# A minibinder against a Bradyrhizobium transposase

The starting design was an 88-residue minibinder that laid its first helix across a mostly helical surface of a Bradyrhizobium transposase, whose sequence here may represent a single domain. Structures and binding outcomes alike were computed, with predicted interfaces serving as the basis for each comparison.

Target sequence: MLGKRKGTSTFVAVIDSPMRATIGSGNRILRTIRYTRHQLVLMRAQEKNRRSEADDRAMAERIGRLIEVLDSEIAEIEADIGALIKAEAEIADDAKLMRSLPGVGPVACMQLIAQMPELGRVGPKQLAALAGLAPFNVDSGAFRGKRKIAGGRKRVRDALYMAALNAIRRADPFKAFYARLRQAGKPAKLALIAVARKLLTVLNAMMRDRKPYLQTKPT

Starting design: MKKEKLEVLQDIALLGKVKIDFEGVSEKEAYELMIEDSAMQLKLNLGLDYTEEEVKEVFEELGIDEGMTIDEVLERMDEVVEEYEEEE

This is the structural model for those sequences.
Amino acid sequence: MLGKRKGTSTFVAVIDSPMRATIGSGNRILRTIRYTRHQLVLMRAQEKNRRSEADDRAMAERIGRLIEVLDSEIAEIEADIGALIKAEAEIADDAKLMRSLPGVGPVACMQLIAQMPELGRVGPKQLAALAGLAPFNVDSGAFRGKRKIAGGRKRVRDALYMAALNAIRRADPFKAFYARLRQAGKPAKLALIAVARKLLTVLNAMMRDRKPYLQTKPT
Amino acid sequence: MKKEKLEVLQDIALLGKVKIDFEGVSEKEAYELMIEDSAMQLKLNLGLDYTEEEVKEVFEELGIDEGMTIDEVLERMDEVVEEYEEEE
């Protein structure tokens, strides 16, 4: 009981923290935990052999109680390994989907995963407001409670602007969209913000539907 | 591995451009932050432990130095990534 509640809470906090970009660190943690499990399994096997060879019934009962402790510790570690593998797989799946959108690079992707869990879970107007990309909410009073979340929404905007800059340099339809806005006289910064909002809308739909970006052939 | 490192560095250069355009950061400060952010993000994304001096050396090998504007850095990064993709 104690280890599972503690282990789950601690591991989830580490995985869900801004350090979600510790996927590489998670691999080292996973190797360490697997090694510890292996050592406990060897210890249990050794104690099972000792129990089978014990001539003293009282000693055999003491060894049996030690085996029960090892069983419990092994079960807790196996649960922790399972939780880590599941969390890493979910992050990897999300990253793969997000990276399929032209313009989303590895740094921007990890910022979105860490700082915008609402992707795929809320509507596009609410999402734009949460990211601070709403076009004309002059007061923003409706969003003040959300804005007190420390710094994370700025990092979401930065990630979306990074993706927009990348997309307009490399990928239709976003390159063409930006070009049309510029040709119509929109200032470069405002055109970039429009691209960022469009990327956010597309990304939200991709994550909601669990479908990678389908490159359109047309036009 | 090599492509993944380039992608991290390109993303950090894009972040530098965002800081200049939207936060009023100077070109010199953006370059300095790019070095710091690259060292951190290579560790976080790829598990690679680079000192800031080693990051500077990586950028110099790519033809990028502190005398360049962030727009010049981005243009150079595009060329580097294109060269990598053609070789694959």
């Amino acid at each position: 009981m104690l280890g599972k509640r503690k282990g789950t809470s601690t591991f989830v906090a580490v995985i869900d923290s801004p350090m979600r970009a510790t996927i590489g660190s998670g691999n080292r943690i996973l190797r360490t935990i697997r090694y510890t499990r292996h050592q406990l399994v060897l210890m249990r096997a050794q104690e099972k052999n000792r129990r089978s060879e014990a001539d003293d019934r009282a000693m055999a009962e003491r060894i049996g109680r030690l085996i029960e402790v090892l069983d419990s510790e092994i079960a807790e570690i196996e649960a922790d390994i399972g939780a880590l593998i599941k969390a890493e797989a979910e992050i990897a799946d999300d990253a793969k989907l997000m990276r399929s959108l032209p313009g989303v690079g590895p740094v921007a992707c990890m910022q979105l995963i860490a700082q915008m869990p609402e992707l795929g879970r809320v509507g596009p107007k609410q999402l734009a407001a949460l990211a601070g990309l709403a076009p004309f909410n002059v007061d923003s009073g409706a969003f003040r409670g959300k804005r007190k979340i420390a710094g994370g929404r700025k990092r979401v905007r930065d990630a979306l602007y990074m993706a927009a800059l990348n997309a307009i340099r490399r990928a239709d339809p976003f390159k063409a969209f930006y070009a049309r806005l510029r040709q119509a006289g929109k200032p470069a910064k405002l055109a970039l913000i429009a691209v960022a909002r469009k990327l956010l809308t597309v990304l939200n739909a991709m994550m909601r539907d669990r479908k990678p970006y389908l490159q359109t052939k047309p036009t | 591995m090599k492509k993944e490192k380039l992608e991290v560095l390109q993303d950090i250069a894009l972040l530098g451009k965002v800081k200049i355009d939207f936060e009023g950061v100077s070109e010199k400060e953006a370059y300095e932050l790019m070095i710091e952010d690259s060292a951190m993000q290579l560790k976080l994304n790829l598990g690679l432990d680079y000192t800031e001096e080693e990051v500077k050396e990586v950028f110099e090998e790519l033809g990028i130095d502190e005398g360049m504007t962030i727009d010049e850095v981005l243009e150079r990064m595009d060329e580097v990534v294109e060269e990598y993709e053609e070789e694959e």

At one end of helix 1, binder E7 formed a salt bridge with target R99, while binder V8, D11 and I12 met the target's G105–A108 stretch. Binder L14, L15, K17 and V18 followed the target helix bearing D158, Y161, M162 and L165. At the far end, binder F22 sat among target Y161, K189, L192 and I193, and binder E23 paired with target K154. Helix 4 added salt bridges to target R169 and R170.

Each design below was compared with the working design, the best one up to that point.

## L15E + E75Q

Binder L15 lay against target D158 and M162, while E75 in helix 4 only grazed target R169. Replacing both was predicted to improve binding, and this became the working design.

E15 kept the M162 contact but left D158, and Q75 had no steady partner. Binder D21 gained a hydrogen bond to target Y161, and binder F22 traded target L192 for R157. These small rearrangements may have helped, but neither replacement could be credited alone.

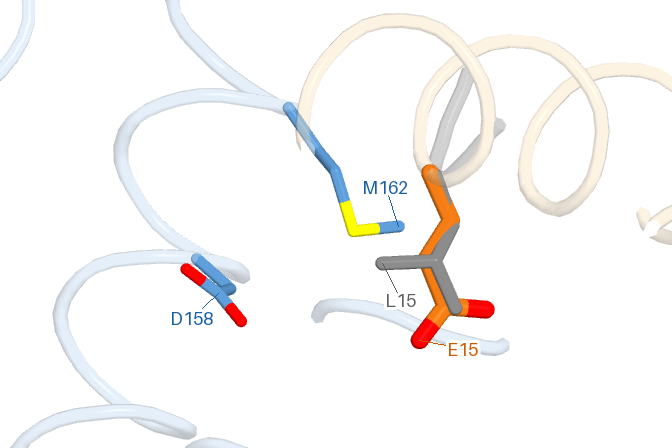
L15E near target D158 and M162, with the old side chain gray, the new one orange and target residues blue. The close-ups each come from a single predicted structure, whose polar contacts are dashed; a bond that most other predictions lack is treated as absent in the text.

## V8S + N45A

Binder V8 rested on target P106, and N45 in helix 2 brushed target R20, P106, V107 and M110. The modelled interaction became much weaker.

The binder could not be placed reliably. Serine is smaller and more polar than valine and probably covered the proline ring poorly, though trimming N45 may also have mattered.

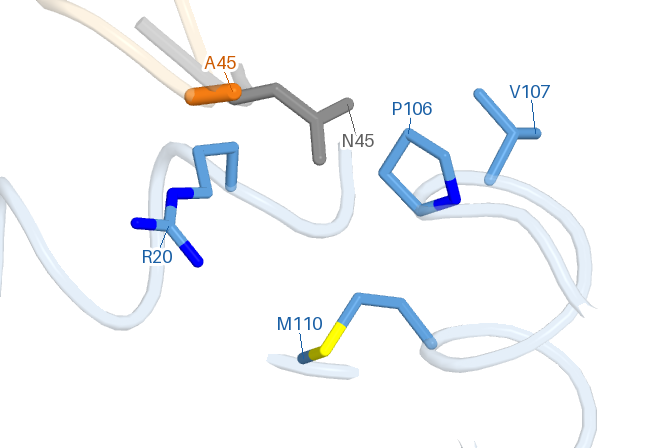
N45A, laid onto the earlier pose, beside target R20, P106, V107 and M110.

## E7K + D11E

Binder E7 paired with target R99 and touched P106. Binder D11 contacted target G105, V107 and M162 and hydrogen-bonded to the backbone of V107 and A108. These replacements were expected to reduce affinity sharply.

No dependable pose emerged. Lysine would put a positive charge beside R99, a plausible cause, whereas glutamate kept the charge at position 11 while lengthening the side chain.

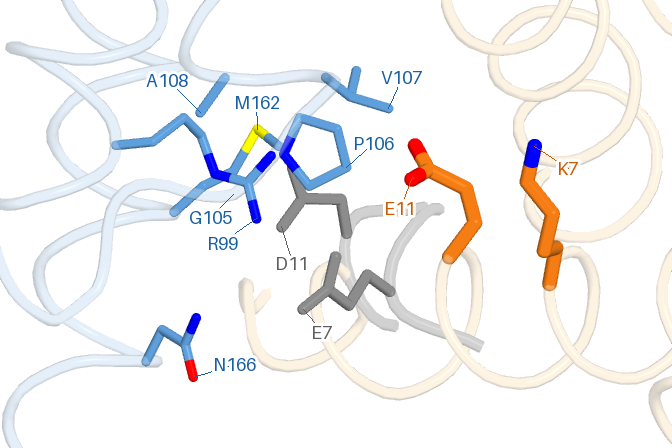
E7K and D11E, laid onto the earlier pose, with target R99, G105–A108, M162 and N166.

## V8A + L74V

Binder V8 covered target P106, while L74 in helix 4 had only slight contact with target R169. Shortening both was predicted to impair binding severely.

A8 merely skimmed P106 and V107, and V74 remained marginal at R169. The thinner cover on P106 was the likelier cause, consistent with the V8S design, although neither design changed V8 alone.

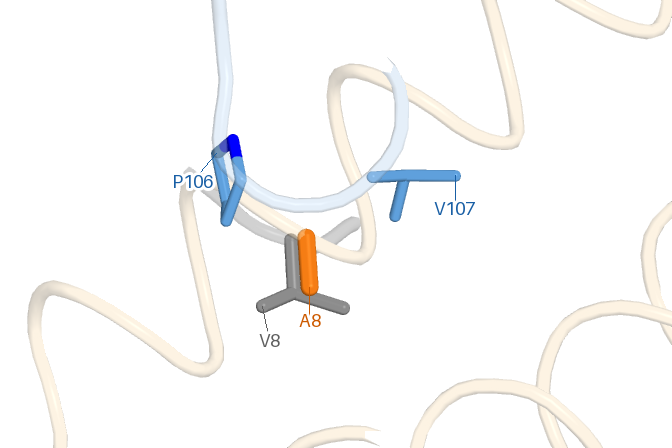
V8A next to target P106 and V107.

## K17L + L44H

Binder K17 leaned on target L165, and L44 in helix 2 on target R20. With leucine and histidine in their places, the modelled interaction weakened greatly.

The prediction did not settle on a binding mode. Leucine removed a charge from helix 1, and histidine put a polar ring where an aliphatic side chain had been. Either could have disturbed the interface or the binder's own fold.

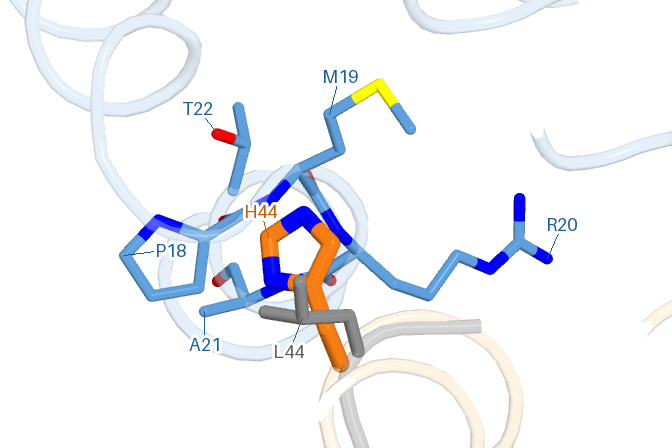
L44H, laid onto the earlier pose, near target P18–T22.

## E7D + K43Q

Binder E7 held the salt bridge to target R99 and touched P106, whereas K43 in helix 2 had no regular target contact. Predicted binding was essentially unchanged, and the replacements were not kept.

D7 preserved both interactions, Q43 stayed off the target, and binder L74 settled against target R169. Set beside E7K, this suggested that charge mattered more than length at position 7.

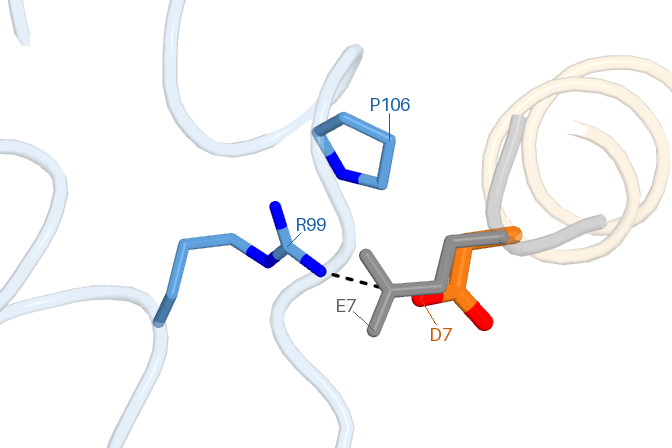
E7D with target R99 and P106.

## D11Y + V18H

Binder D11 hydrogen-bonded to the backbone of target V107 and A108, and binder V18 sat against target D158, Y161 and M162. A large drop in affinity was expected for this pair.

The binder's position became uncertain. Backbone NH groups at the start of a helix suit a carboxylate, which a bulky tyrosine would imitate poorly. Histidine may also have crowded the largely nonpolar site at position 18.

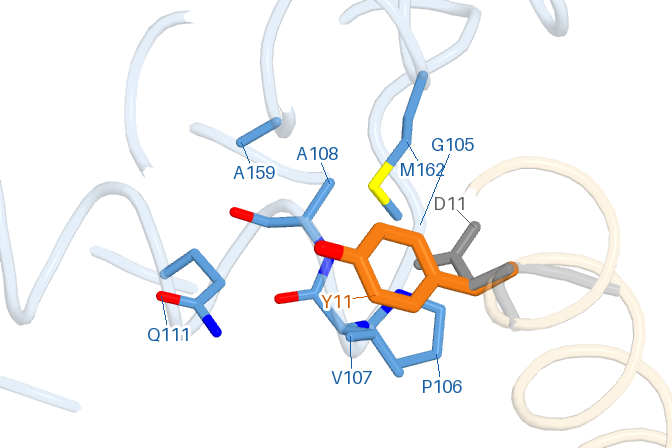
D11Y, laid onto the earlier pose, among target G105–A108, Q111, A159 and M162.

## D11P + K43R

This design again replaced binder D11, the partner of the target's V107 and A108 backbone, together with K43, which made no lasting target contact. It was predicted to impair binding greatly.

No trustworthy pose was found. Proline cannot supply those hydrogen bonds and tends to break a helix, making it a likelier cause than the conservative K43R.

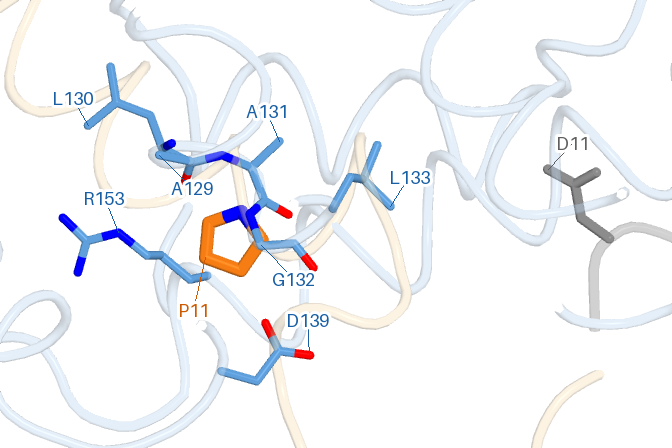
D11P, laid onto the earlier pose, with target A129–L133, D139 and R153.

## K17V + L44H

Binder K17, against target L165, became valine, and L44, against target R20, again became histidine. The modelled interaction was far weaker.

The binder again lacked a well-defined placement. L44H was common to this design and the K17L one, but both also removed the lysine, so the two explanations could not be separated.

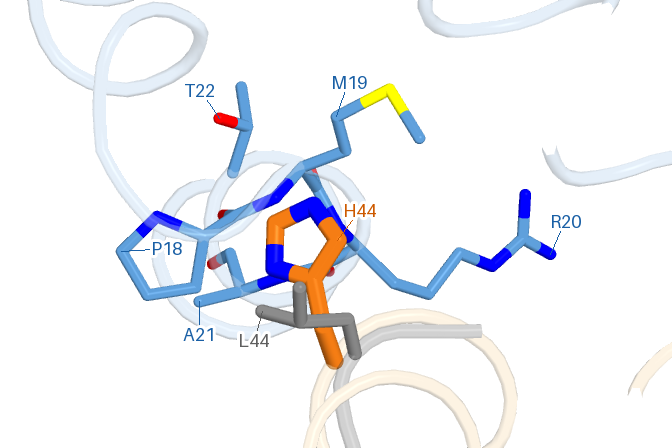
L44H, laid onto the earlier pose, alongside target P18–T22.

## F22L + Q41R

Binder F22 nestled among target R157, Y161, K189 and I193, and Q41 in helix 2 lay on target V107. Replacing them was expected to reduce affinity substantially.

The pose shifted. L22 reached only R157 and Y161, R41 hardly met V107, and binder V8 and I12 lost their contacts with target P106 and V107. Leucine probably underfilled the aromatic ring's site, while arginine may have unsettled the other end.

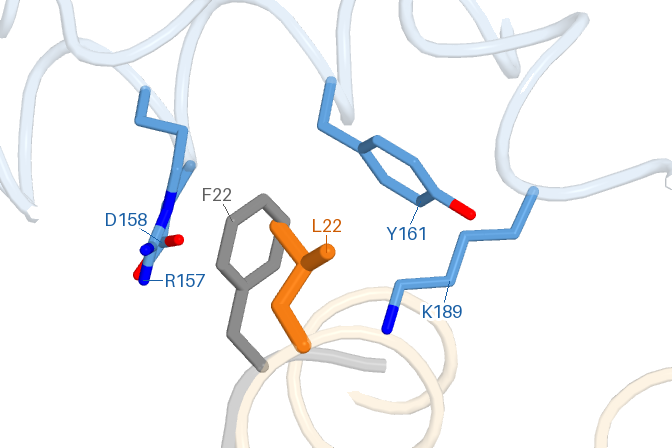
F22L, with the old binder laid onto the new pose, near target R157, D158, Y161 and K189.

## V18I + M40K

Binder V18 touched target D158, Y161 and M162, while M40 in helix 2 had no consistent target partner. The modelled interaction got stronger, and both replacements entered the working design.

I18 lay against Y161 and L165, and K40 stayed clear of the target. Binder F22 regained target L192 and left R157, while binder D21 lost its hydrogen bond to Y161. The slightly larger aliphatic side chain plausibly fitted this hydrophobic patch better, though an indirect effect of M40K remained possible.

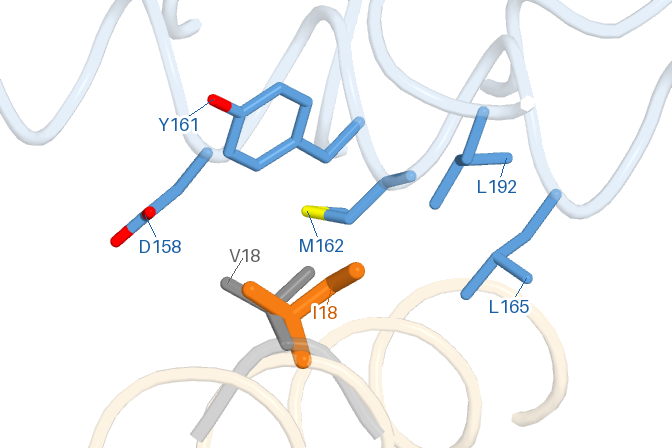
V18I among target D158, Y161, M162, L165 and L192.

## E7D + I18Y

Binder E7 bridged to target R99 and touched P106, and the newly adopted I18 contacted target Y161 and L165. This combination was predicted to impair binding heavily.

D7 kept its contacts, but Y18 retained only Y161 and the pose moved. Since E7D had been tolerated earlier, tyrosine was the likelier cause. As with V18H, a ring may have been too bulky here.

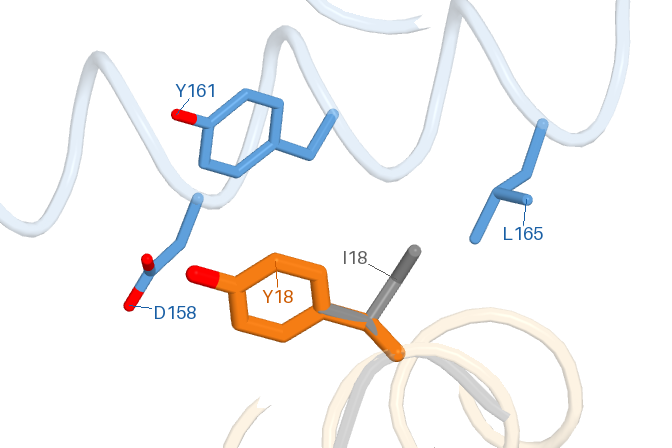
I18Y, with the old binder laid onto the new pose, beside target D158, Y161 and L165.

## D11S + L44A

Binder D11 still bonded to the backbone of target V107 and A108, while L44 now only brushed target G24. With both shortened, the modelled interaction got much weaker.

S11 lost the hydrogen bonds and scarcely reached V107, and A44 grazed target R20. The binder shifted, with its E7 and V8 leaving target R99 and P106, despite new contacts from its I18 and D21 to target D158 and Y161, respectively. Losing the carboxylate probably released that end of helix 1.

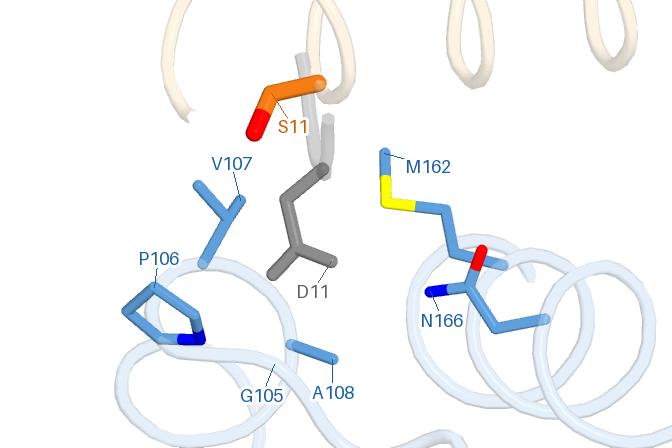
D11S with target G105–A108, M162 and N166.

## D11E + E15L

Binder D11 contacted target G105, V107 and M162 alongside its hydrogen bonds to the target backbone, and binder E15 touched only M162. The replacements, one restoring the original leucine, were expected to enhance affinity and were carried forward.

E11 kept the bonds to V107 and A108 and exchanged M162 for P106, while L15 recovered target D158. Binder F22 gained target I193 and binder N45 gained P106, though binder L14 left M162. Removing an acid near D158 may have helped, but the benefit could not be assigned to either replacement. The tolerance of E11 also pointed to E7K as the problem in their earlier pairing.

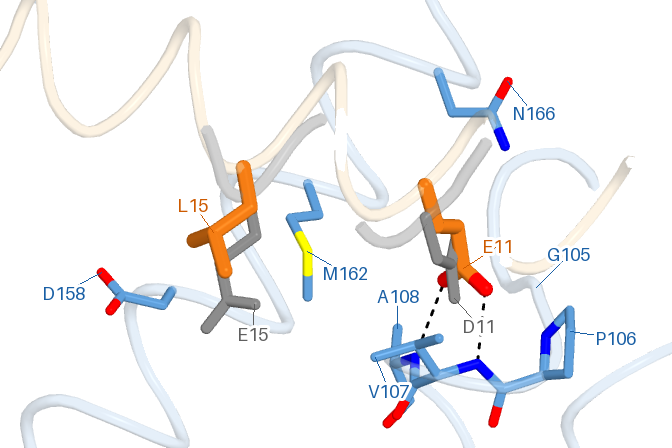
D11E and E15L with target G105–A108, D158, M162 and N166.

## Q10E + L14N

Binder Q10 lightly touched target R170, and L14 lay across target L165, N166 and R169. A steep reduction in affinity was predicted.

The model offered no reliable arrangement of the complex. Asparagine probably took away hydrophobic cover in the middle of helix 1, although the added charge at position 10 was not tested separately.

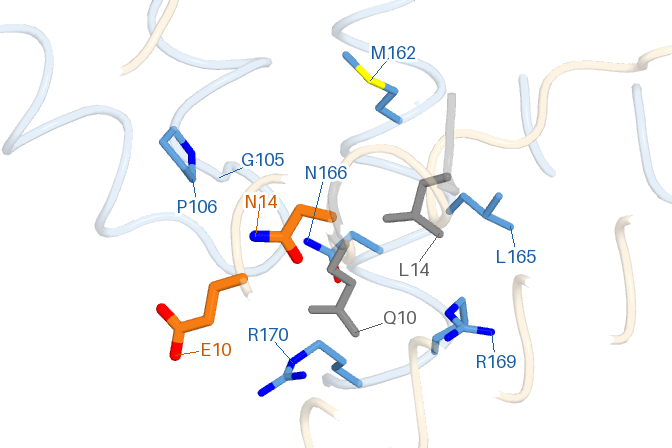
Q10E and L14N, laid onto the earlier pose, with target G105, P106, M162, L165, N166, R169 and R170.

## E11D + L15A

Binder E11 contacted target G105–V107 and bonded to the backbone of V107 and A108, while binder L15 met target D158 and M162. The modelled interaction stayed about as strong, so the working design was retained.

D11 kept the hydrogen bonds, and A15 touched only M162. Binder L14 regained M162, perhaps compensating, while binder N45 left target P106. Either acid apparently served at position 11, and position 15 seemed not to need a large side chain.

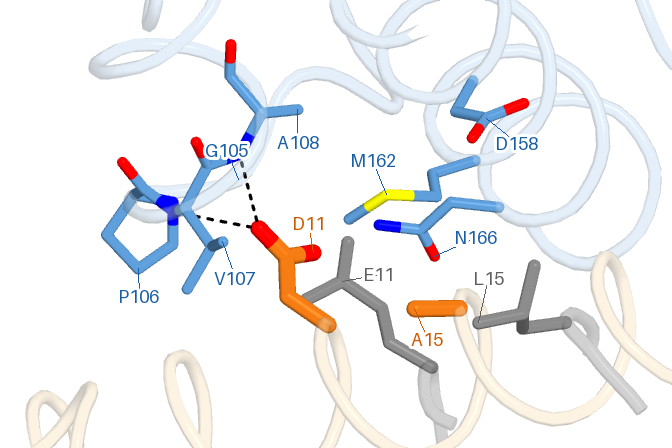
E11D and L15A with target G105–A108, D158, M162 and N166.

## The best design and what the target wants

The best design came from the D11E + E15L step and differed from the start by D11E + V18I + M40K + E75Q. It had a confidently modelled interface and was predicted to bind far better than the starting design.

Final design: MKKEKLEVLQEIALLGKIKIDFEGVSEKEAYELMIEDSAKQLKLNLGLDYTEEEVKEVFEELGIDEGMTIDEVLQRMDEVVEEYEEEE

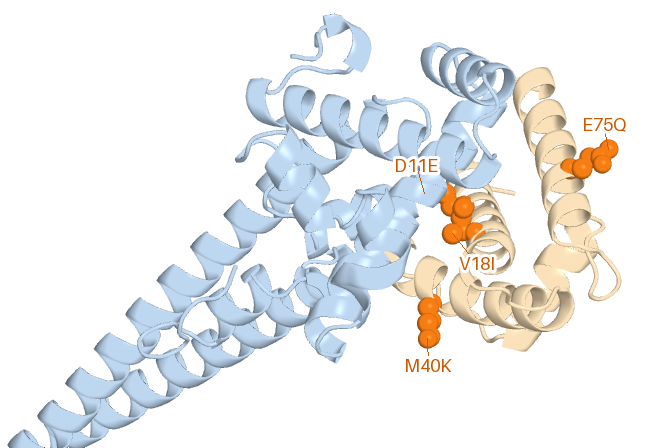
The final complex, with the target pale blue, the binder pale orange and side chains that differ from the start as orange spheres.

Because replacements came in pairs, the preferences at single positions were inferences. The predictions favored an interface carried by helix 1, with an acid at binder position 7 facing target R99 and another at position 11 accepting hydrogen bonds from the backbone of target V107 and A108. Aspartate or glutamate served at both.

They also favored nonpolar side chains of fitting size: valine at binder position 8 over target P106, leucine at 14 beside L165, isoleucine at 18 against Y161 and L165, and phenylalanine at 22 among Y161, K189, L192 and I193. Position 15 was more forgiving, accepting leucine, alanine or glutamate.

On the binder, the predictions argued against a positive charge at 7, loss of the carboxylate at 11, smaller or polar residues at 8 and 14, rings at 18 and a smaller side chain at 22. Designs replacing K17, Q41, L44 or N45 were also predicted to bind much more weakly, but each carried another suspect change, so keeping those residues was only the cautious choice.